Engineer: The target is the thioredoxin domain of Prx1, a mitochondrial peroxiredoxin from Saccharomyces cerevisiae: LRINSDAPNFDADTTVGKINFYDYLGDSWGVLFSHPADFTPVCTTEVSAFAKLKPEFDKRNVKLIGLSVEDVESHEKWIQDIKEIAKVKNVGFPIIGDTFRNVAFLYDMVDAEGFKNINDGSLKTVRSVFVIDPKKKIRLIFTYPSTVGRNTSEVLRVIDALQL

The starting design is a 74-residue minibinder: SRPRRELRQLLRDYEEARKSEEGRSEWLIAAYFYMLQVDPEYADRIMAVNRDSSLSQNQRMERIRAIIEELLAQ

Computed backbone of the complex, before any changes:
Amino acid sequence: LRINSDAPNFDADTTVGKINFYDYLGDSWGVLFSHPADFTPVCTTEVSAFAKLKPEFDKRNVKLIGLSVEDVESHEKWIQDIKEIAKVKNVGFPIIGDTFRNVAFLYDMVDAEGFKNINDGSLKTVRSVFVIDPKKKIRLIFTYPSTVGRNTSEVLRVIDALQL
Amino acid sequence: SRPRRELRQLLRDYEEARKSEEGRSEWLIAAYFYMLQVDPEYADRIMAVNRDSSLSQNQRMERIRAIIEELLAQ
Repeated sequence: LRINSDAPNFDADTTVGKINFYDYLGDSWGVLFSHPADFTPVCTTEVSAFAKLKPEFDKRNVKLIGLSVEDVESHEKWIQDIKEIAKVKNVGFPIIGDTFRNVAFLYDMVDAEGFKNINDGSLKTVRSVFVIDPKKKIRLIFTYPSTVGRNTSEVLRVIDALQL
Repeated sequence: SRPRRELRQLLRDYEEARKSEEGRSEWLIAAYFYMLQVDPEYADRIMAVNRDSSLSQNQRMERIRAIIEELLAQ
């Protein structure tokens, strides 16, 4: 995927039910982000930070949506931990259960070593962020290895710059 | 080569793979990864089909099967 390419559309199971990605986004900007695994300290901190900043994304007409390869049941259990640890009442956005790696595949969220073991059940996503505009164009991409946490405030700064 | 043998096996598995969402997803992903090891330009053509939001998984499989057949006929 390249900047200014069309964001791939997809159907997915999420913590708020089955969605179509373009229908979910509507006329909003979108931020699709992946995390390697539920129930880990870095991922919990990052998703909690997105949840805390959701009002700032709302002000900018931005919808959030998270992803990992764990199923929706895992995500639902994990959300309870996130709410307690982060002191938030709600996460406020869907999390995709990408158990067949379809979305991760479309969005290049599996590194080069991961593709050799695609059916291994142990594959996890890298830490990606896709900023998508209302015309469904990819406007910015962050890709971090699993060991490097992301700065969620940087996503807001980037969106402010892109919306000028 | 081993990647070419795997591409031939995908063609043999085609009808069984398309019967379920899991089978279709696995087939589509495997086609890309094995093709990438054989010919990156053909792999790029496969990915363009996968990213065409106008196509169902079955339609993607049909087009990708033709791309694999084209490569293997060389």

Where do they meet?

Analyst: Nothing here is measured in a lab; structures and effects alike are computed predictions. The site centers on the target's Phe105, surrounded by Ile29 and Tyr32 from binder helix 2 and Met47 and Asn50 from helix 3. Along helix 2, Glu21 and Glu22 lie against target Phe100, Ser25 hydrogen-bonds to target Asn102, and Phe33 meets target Phe115 and Ile118. In helix 3, Arg51 forms a salt bridge with target Asp108.

Engineer: Take that design as the reference, to be replaced whenever a variant improves on it. What does Q59E do?

Analyst: The predicted effect is neutral, so the reference stays. Neither glutamine nor glutamate at this helix 4 position keeps a contact with the target, which may be why the added charge matters little.

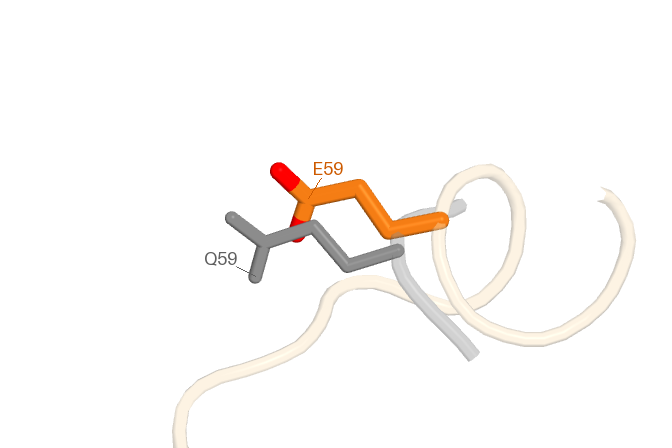
Q59E, with the old side chain gray and the new one orange; target residues, blue in close-ups, are too distant to appear here. Dashes in these pictures mark polar contacts in a single prediction; the text follows the consensus of the predictions, so the two can differ.

Engineer: How about E22K with D39N?

Analyst: The pair is strongly favored by the calculation and becomes the reference. Binder Lys22 rests against target Phe100, as the glutamate did, while loop position 39 has no lasting target contact in either form. Binder Phe33 also gains contact with target Phe105. Lysine may suit an aromatic face better, offering a long hydrocarbon stem and a positive tip, but both mutations remove a negative charge and neither can take the credit alone.

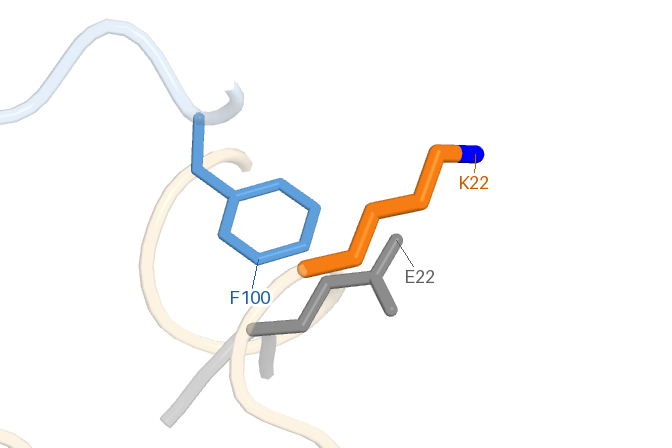
E22K beside target Phe100.

Engineer: What happens with Q9K, A30T and R51E?

Analyst: This variant is far less likely to bind, by the model, and has no reliable placement on the target. In the reference, binder Arg51 lies against target Leu1, Pro8 and Leu106, hydrogen-bonds to the Leu106 backbone and pairs with target Asp108. Glutamate cannot donate that bond and would repel the aspartate. That makes R51E a natural suspect, since binder Gln9 makes no stable contact and Ala30 only grazes target Ile118, but the effects are not separated.

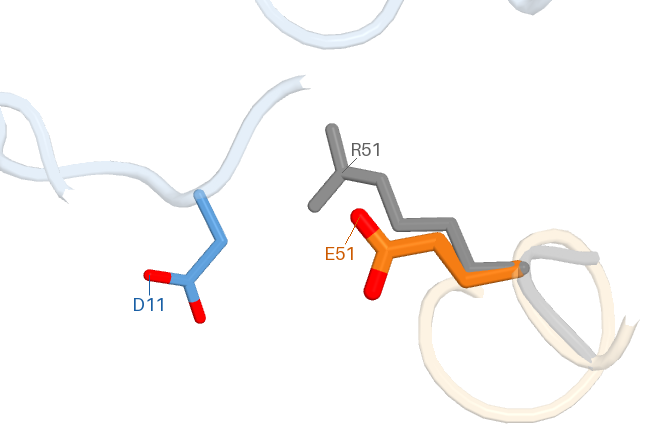
R51E with target Asp11, the old binder superimposed on the new pose.

Engineer: And A30T with N50Y?

Analyst: The predicted effect is strongly negative, again with no trustworthy pose. Binder Asn50 sits against target Phe105, where a tyrosine ring could crowd the interface. However, A30T appears in this variant and the previous one, and threonine's branched side chain suits a helix less well than alanine, so it could contribute to both losses.

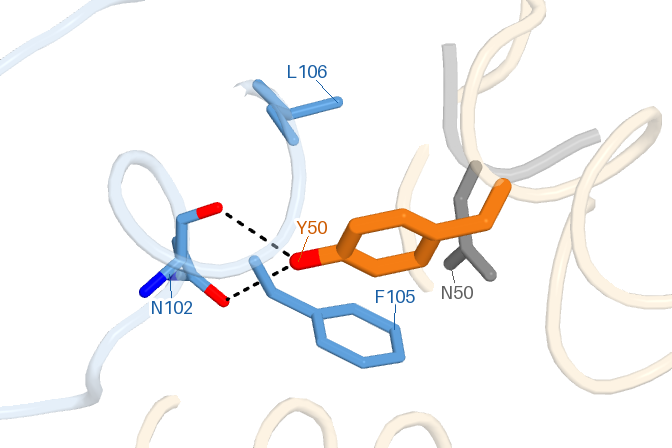
N50Y with target Asn102, Phe105 and Leu106.

Engineer: What about K19R, P40E and M47K?

Analyst: Together they are predicted to diminish binding greatly. Binder positions 19 and 40 stay off the interface. Lys47 keeps methionine's contact with target Phe105 and adds a salt bridge to target Asp108, but binder Ile29 loses its hold on target Arg101 and Ile118. Partly burying a charge may cost more than the bridge returns, although the other mutations could also disturb the helices.

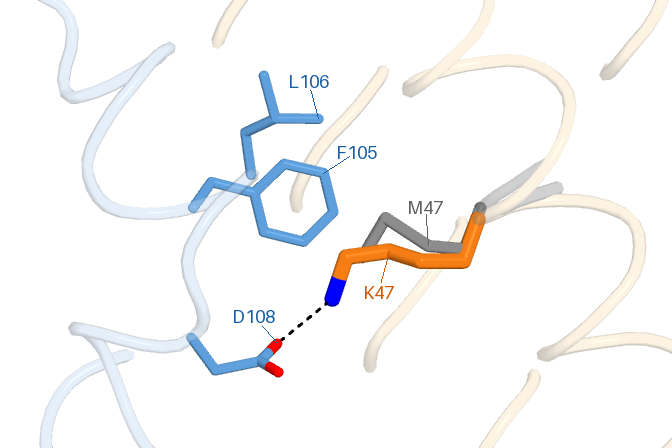
M47K with target Phe105, Leu106 and Asp108.

Engineer: Suppose we combine K22E and Y34K.

Analyst: That is probably disfavored by the calculation, though some doubt remains. The binder's restored Glu22 still meets target Phe100, while Lys34 gives up the tyrosine's contact with target Phe115. Either the returning negative charge or the lost aromatic packing could be responsible.

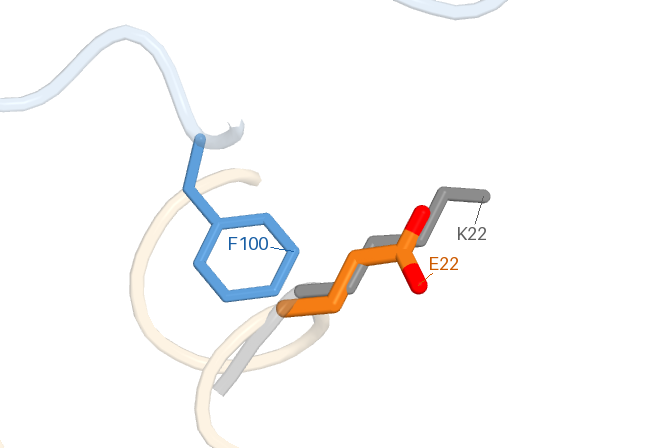
K22E next to target Phe100.

Engineer: How do E21Y, Y32M and F33V fare?

Analyst: They are predicted to destabilize the complex severely, leaving the binder's position uncertain. In the reference, binder Glu21 touches target Phe100, Tyr32 meets target Phe105, and Phe33 spans target Phe105 and Phe115. Methionine and valine are hydrophobic but lack the broad faces of the rings they replace. Losing that surface is a plausible cause, though the added bulk at position 21 may matter too.

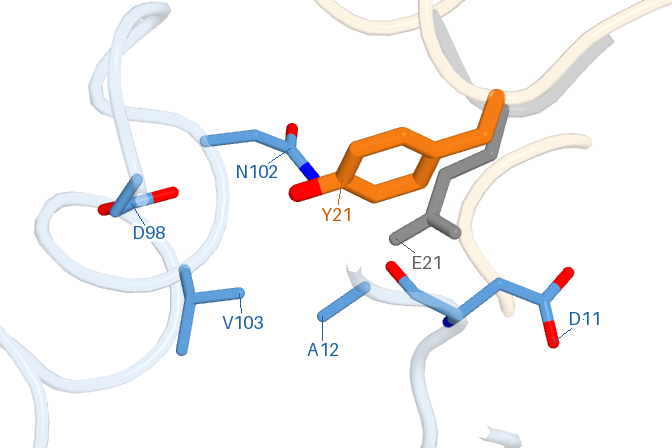
E21Y with target Asp11, Ala12, Asp98, Asn102 and Val103, the old binder overlaid on the new pose.

Engineer: What does K22W do alone?

Analyst: Its predicted effect is negative. Tryptophan still lies against target Phe100, but binder Glu21 loses that ring, Ser25 trades its hydrogen bond to target Asn102 for simple packing, and Ile29 leaves target Arg101. Binder Phe33 does gain target Asp111 and Ala112. The large indole seems to disrupt its neighbors more than those gains can offset.

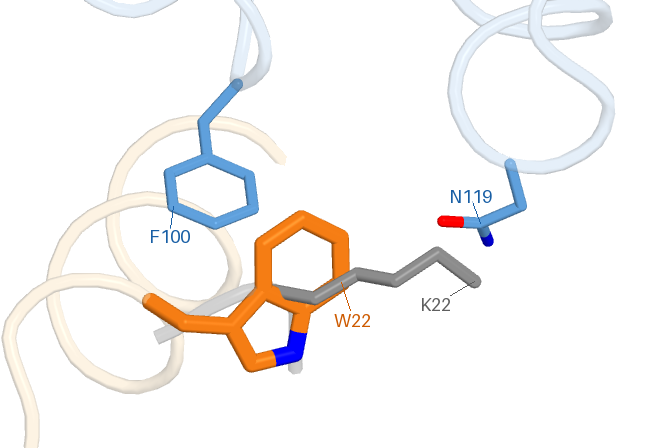
K22W with target Phe100 and Asn119.

Engineer: And K22I, F33S and Q37W together?

Analyst: The calculation heavily disfavors them and settles on no dependable arrangement. Serine removes the binder ring that joined target Phe105 and Phe115, which fits the earlier loss involving F33V. Still, isoleucine also replaces the lysine beside target Phe100, and tryptophan adds bulk where binder Gln37 had no persistent contact, so F33S is only a suspect.

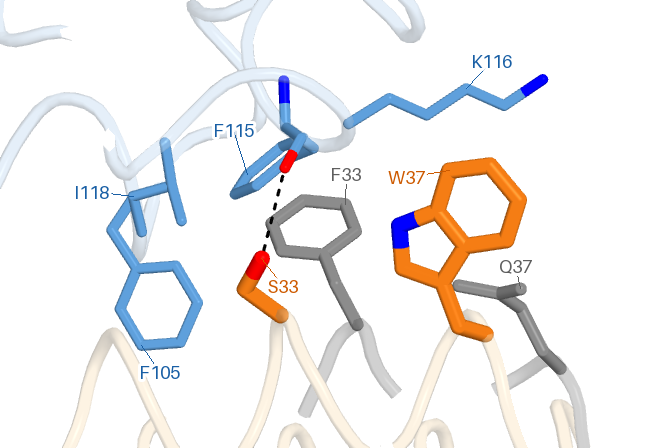
F33S and Q37W with target Phe105, Phe115, Lys116 and Ile118.

Engineer: What about I29V?

Analyst: By the model, it is much less likely to bind, and no convincing pose emerges. Binder Ile29 reaches among target Arg101, Phe105 and Ile118 from the middle of helix 2. Valine has the same branching and is just one carbon smaller, so this lone mutation suggests that the space needs to be filled closely.

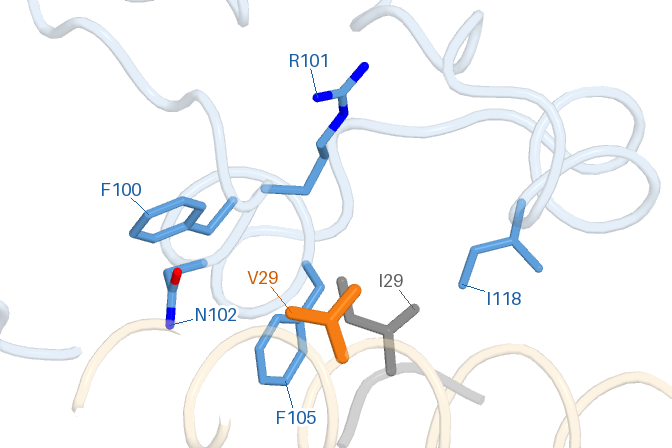
I29V with target Phe100, Arg101, Asn102, Phe105 and Ile118.

Engineer: How does I29L with Y32W compare?

Analyst: A large drop in binding is predicted, with the docking again unresolved. Leucine keeps isoleucine's volume but moves its branch, and tryptophan enlarges the binder ring beside target Phe105. Shape appears to matter here beyond hydrophobicity, although either mutation could account for the result.

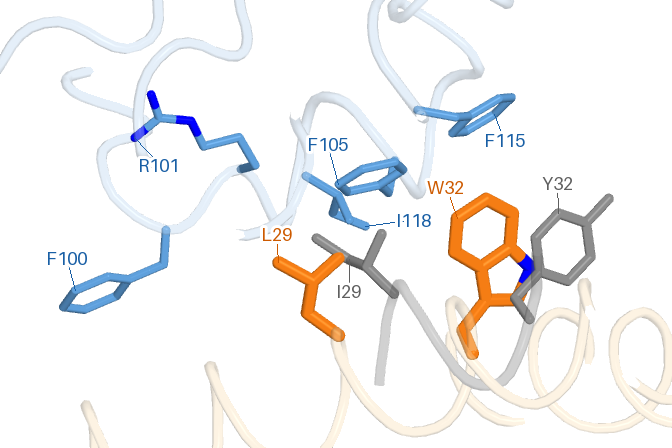
I29L and Y32W with target Phe100, Arg101, Phe105, Phe115 and Ile118.

Engineer: What comes of R4K, E26I and Q37E?

Analyst: They are predicted to boost binding, and this variant becomes the reference. Binder positions 4 and 37 hold no regular target contact before or after. Ile26 brushes target Ile118 and Asn119, where the glutamate had no steady partner. Binder Phe33 gains target Asp111 and Ala112, while Ile29 loses target Ile118. Those Phe33 contacts also appear in disfavored variants, so the contacts do not clearly explain the gain.

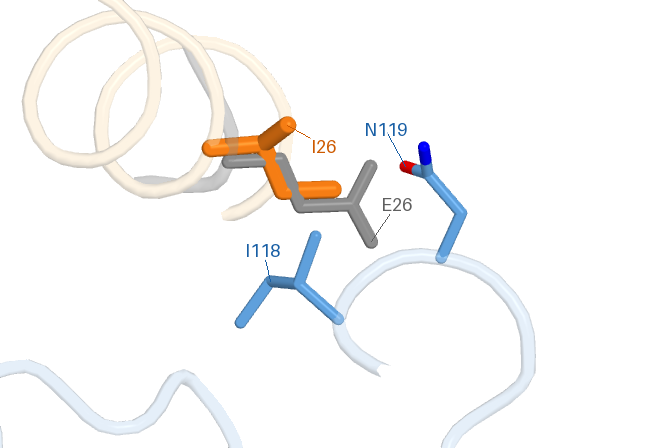
E26I with target Ile118 and Asn119.

Engineer: What if I26E then puts the glutamate back?

Analyst: The predicted effect is slightly positive, making this the reference. Binder Glu26 only skims target Asn119, and Ile29 recovers its packing against target Ile118, which may explain the edge. Isoleucine at 26 is therefore unnecessary, and the preceding gain points to R4K, Q37E or both, presumably acting indirectly.

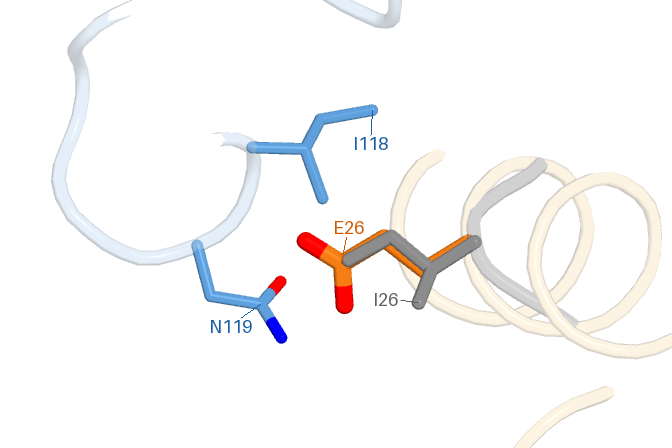
I26E with target Ile118 and Asn119.

Engineer: How does N50S fare?

Analyst: Predicted binding is essentially unchanged, and the reference keeps asparagine. Binder Asn50 rests on target Phe105, whereas the shorter serine makes only glancing contact with target Phe105 and Leu106. Close packing from this position seems dispensable.

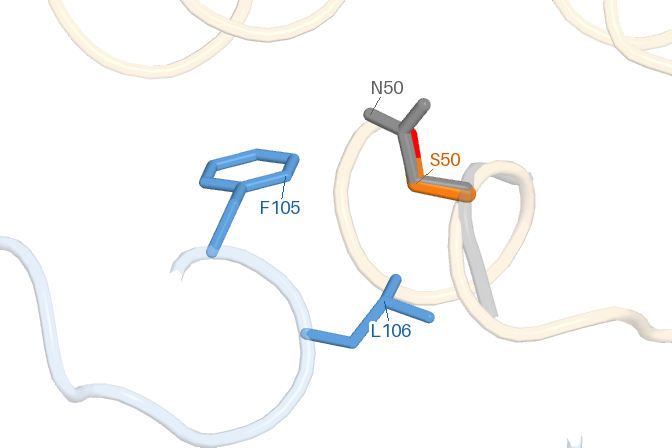
N50S with target Phe105 and Leu106.

Engineer: And S25Y?

Analyst: It is predicted to destabilize the complex. Binder Ser25 hydrogen-bonds to target Asn102; tyrosine lies against target Phe100 and Asn102 but loses that bond. Its hydroxyl sits much farther from the backbone, and the extra packing apparently cannot replace a short, well-placed polar link.

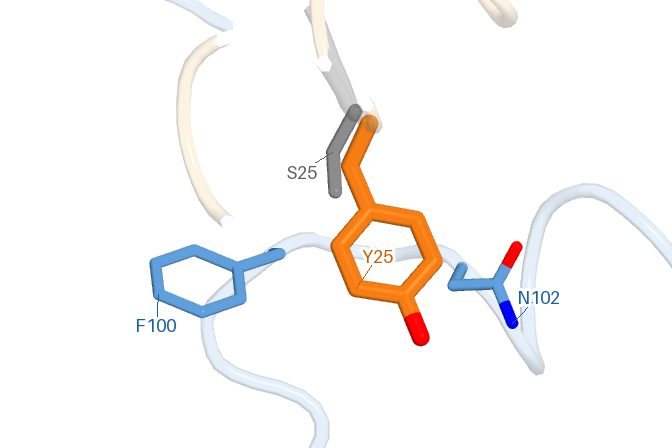
S25Y with target Phe100 and Asn102.

Engineer: What about A30S with Y34K?

Analyst: This pair is disfavored by the calculation. In the reference, binder Ala30 and Tyr34 both lean on target Phe115. Ser30 merely grazes target Ile118, and Lys34 has no lasting partner. Binder Phe33 also loses target Val110, Asp111 and Ala112, though Glu26 gains target Ile118. Polar replacements seem to loosen this hydrophobic edge, but Y34K again comes with another mutation, so its share is unknown.

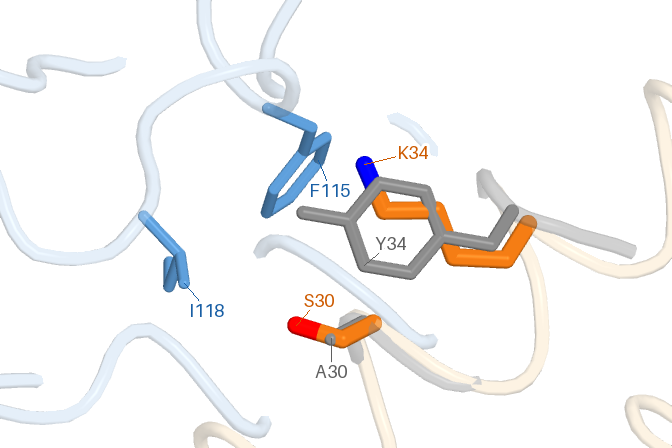
A30S and Y34K with target Phe115 and Ile118.

Engineer: What do N50F and Q57H do?

Analyst: They are predicted to diminish binding sharply. Binder Phe50 retains contact with target Phe105 and adds target Leu106, while His57 in helix 4 hydrogen-bonds to target Asn102, which the glutamine hardly reached. These added contacts do not explain the loss. Both variants with a ring at position 50 fare badly while serine is tolerated, hinting at a size limit, but each carries a second mutation.

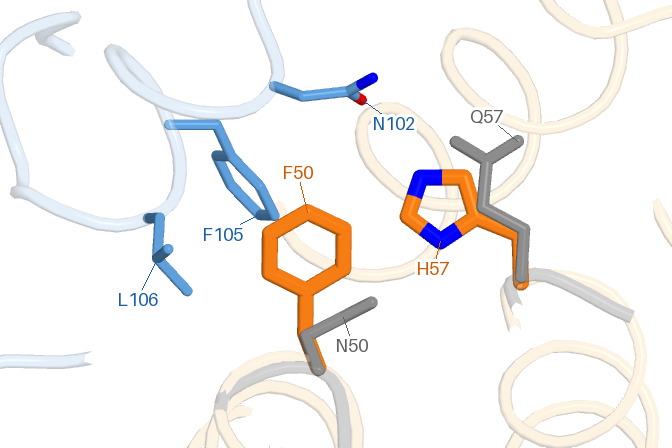
N50F and Q57H with target Asn102, Phe105 and Leu106.

Engineer: Which design comes out best overall?

Analyst: The one carrying R4K, E22K, Q37E and D39N, with position 26 back at its original glutamate. The calculation favors it strongly over the start and models its interface with confidence. Its sequence is: SRPKRELRQLLRDYEEARKSEKGRSEWLIAAYFYMLEVNPEYADRIMAVNRDSSLSQNQRMERIRAIIEELLAQ

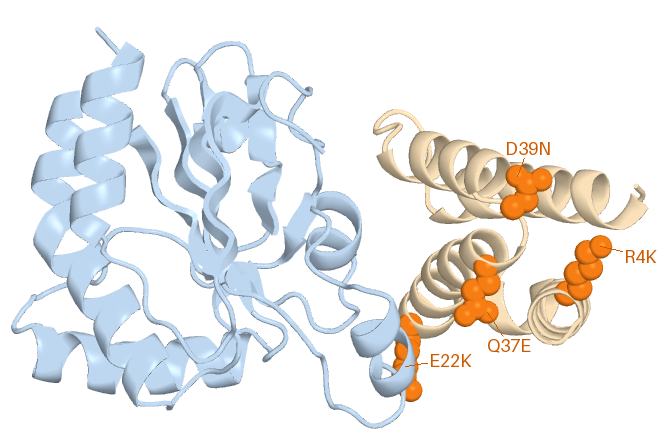
The whole final complex, with the target pale blue, the binder pale orange and side chains that differ from the start as orange spheres.

Engineer: So what does this target want from a binder?

Analyst: The predictions favor a closely fitted hydrophobic face over target Phe105, Phe115 and Ile118. The clearest requirement is isoleucine at binder position 29. Around it, binder Tyr32 and Met47 cover target Phe105, Ala30 and Tyr34 meet target Phe115, and Phe33 bridges those rings while reaching target Val110 through Ala112. Support for these surrounding residues comes from combined mutations, so it is less certain.

At the edges, the predictions favor a small hydrogen-bonding residue, binder Ser25, facing target Asn102, and lysine over tryptophan at binder position 22, which joins Glu21 against target Phe100. The best design also keeps Arg51 for the target's Asp108 and Leu106 backbone, and a compact residue at position 50, where asparagine or serine serves.

They argue against shortening binder Ile29 or putting large rings at 22 and 25. More tentatively, they discourage removing the aromatics at 32 to 34, placing polar residues at 30, a charge at 47 or a ring at 50, and reversing the charge at 51.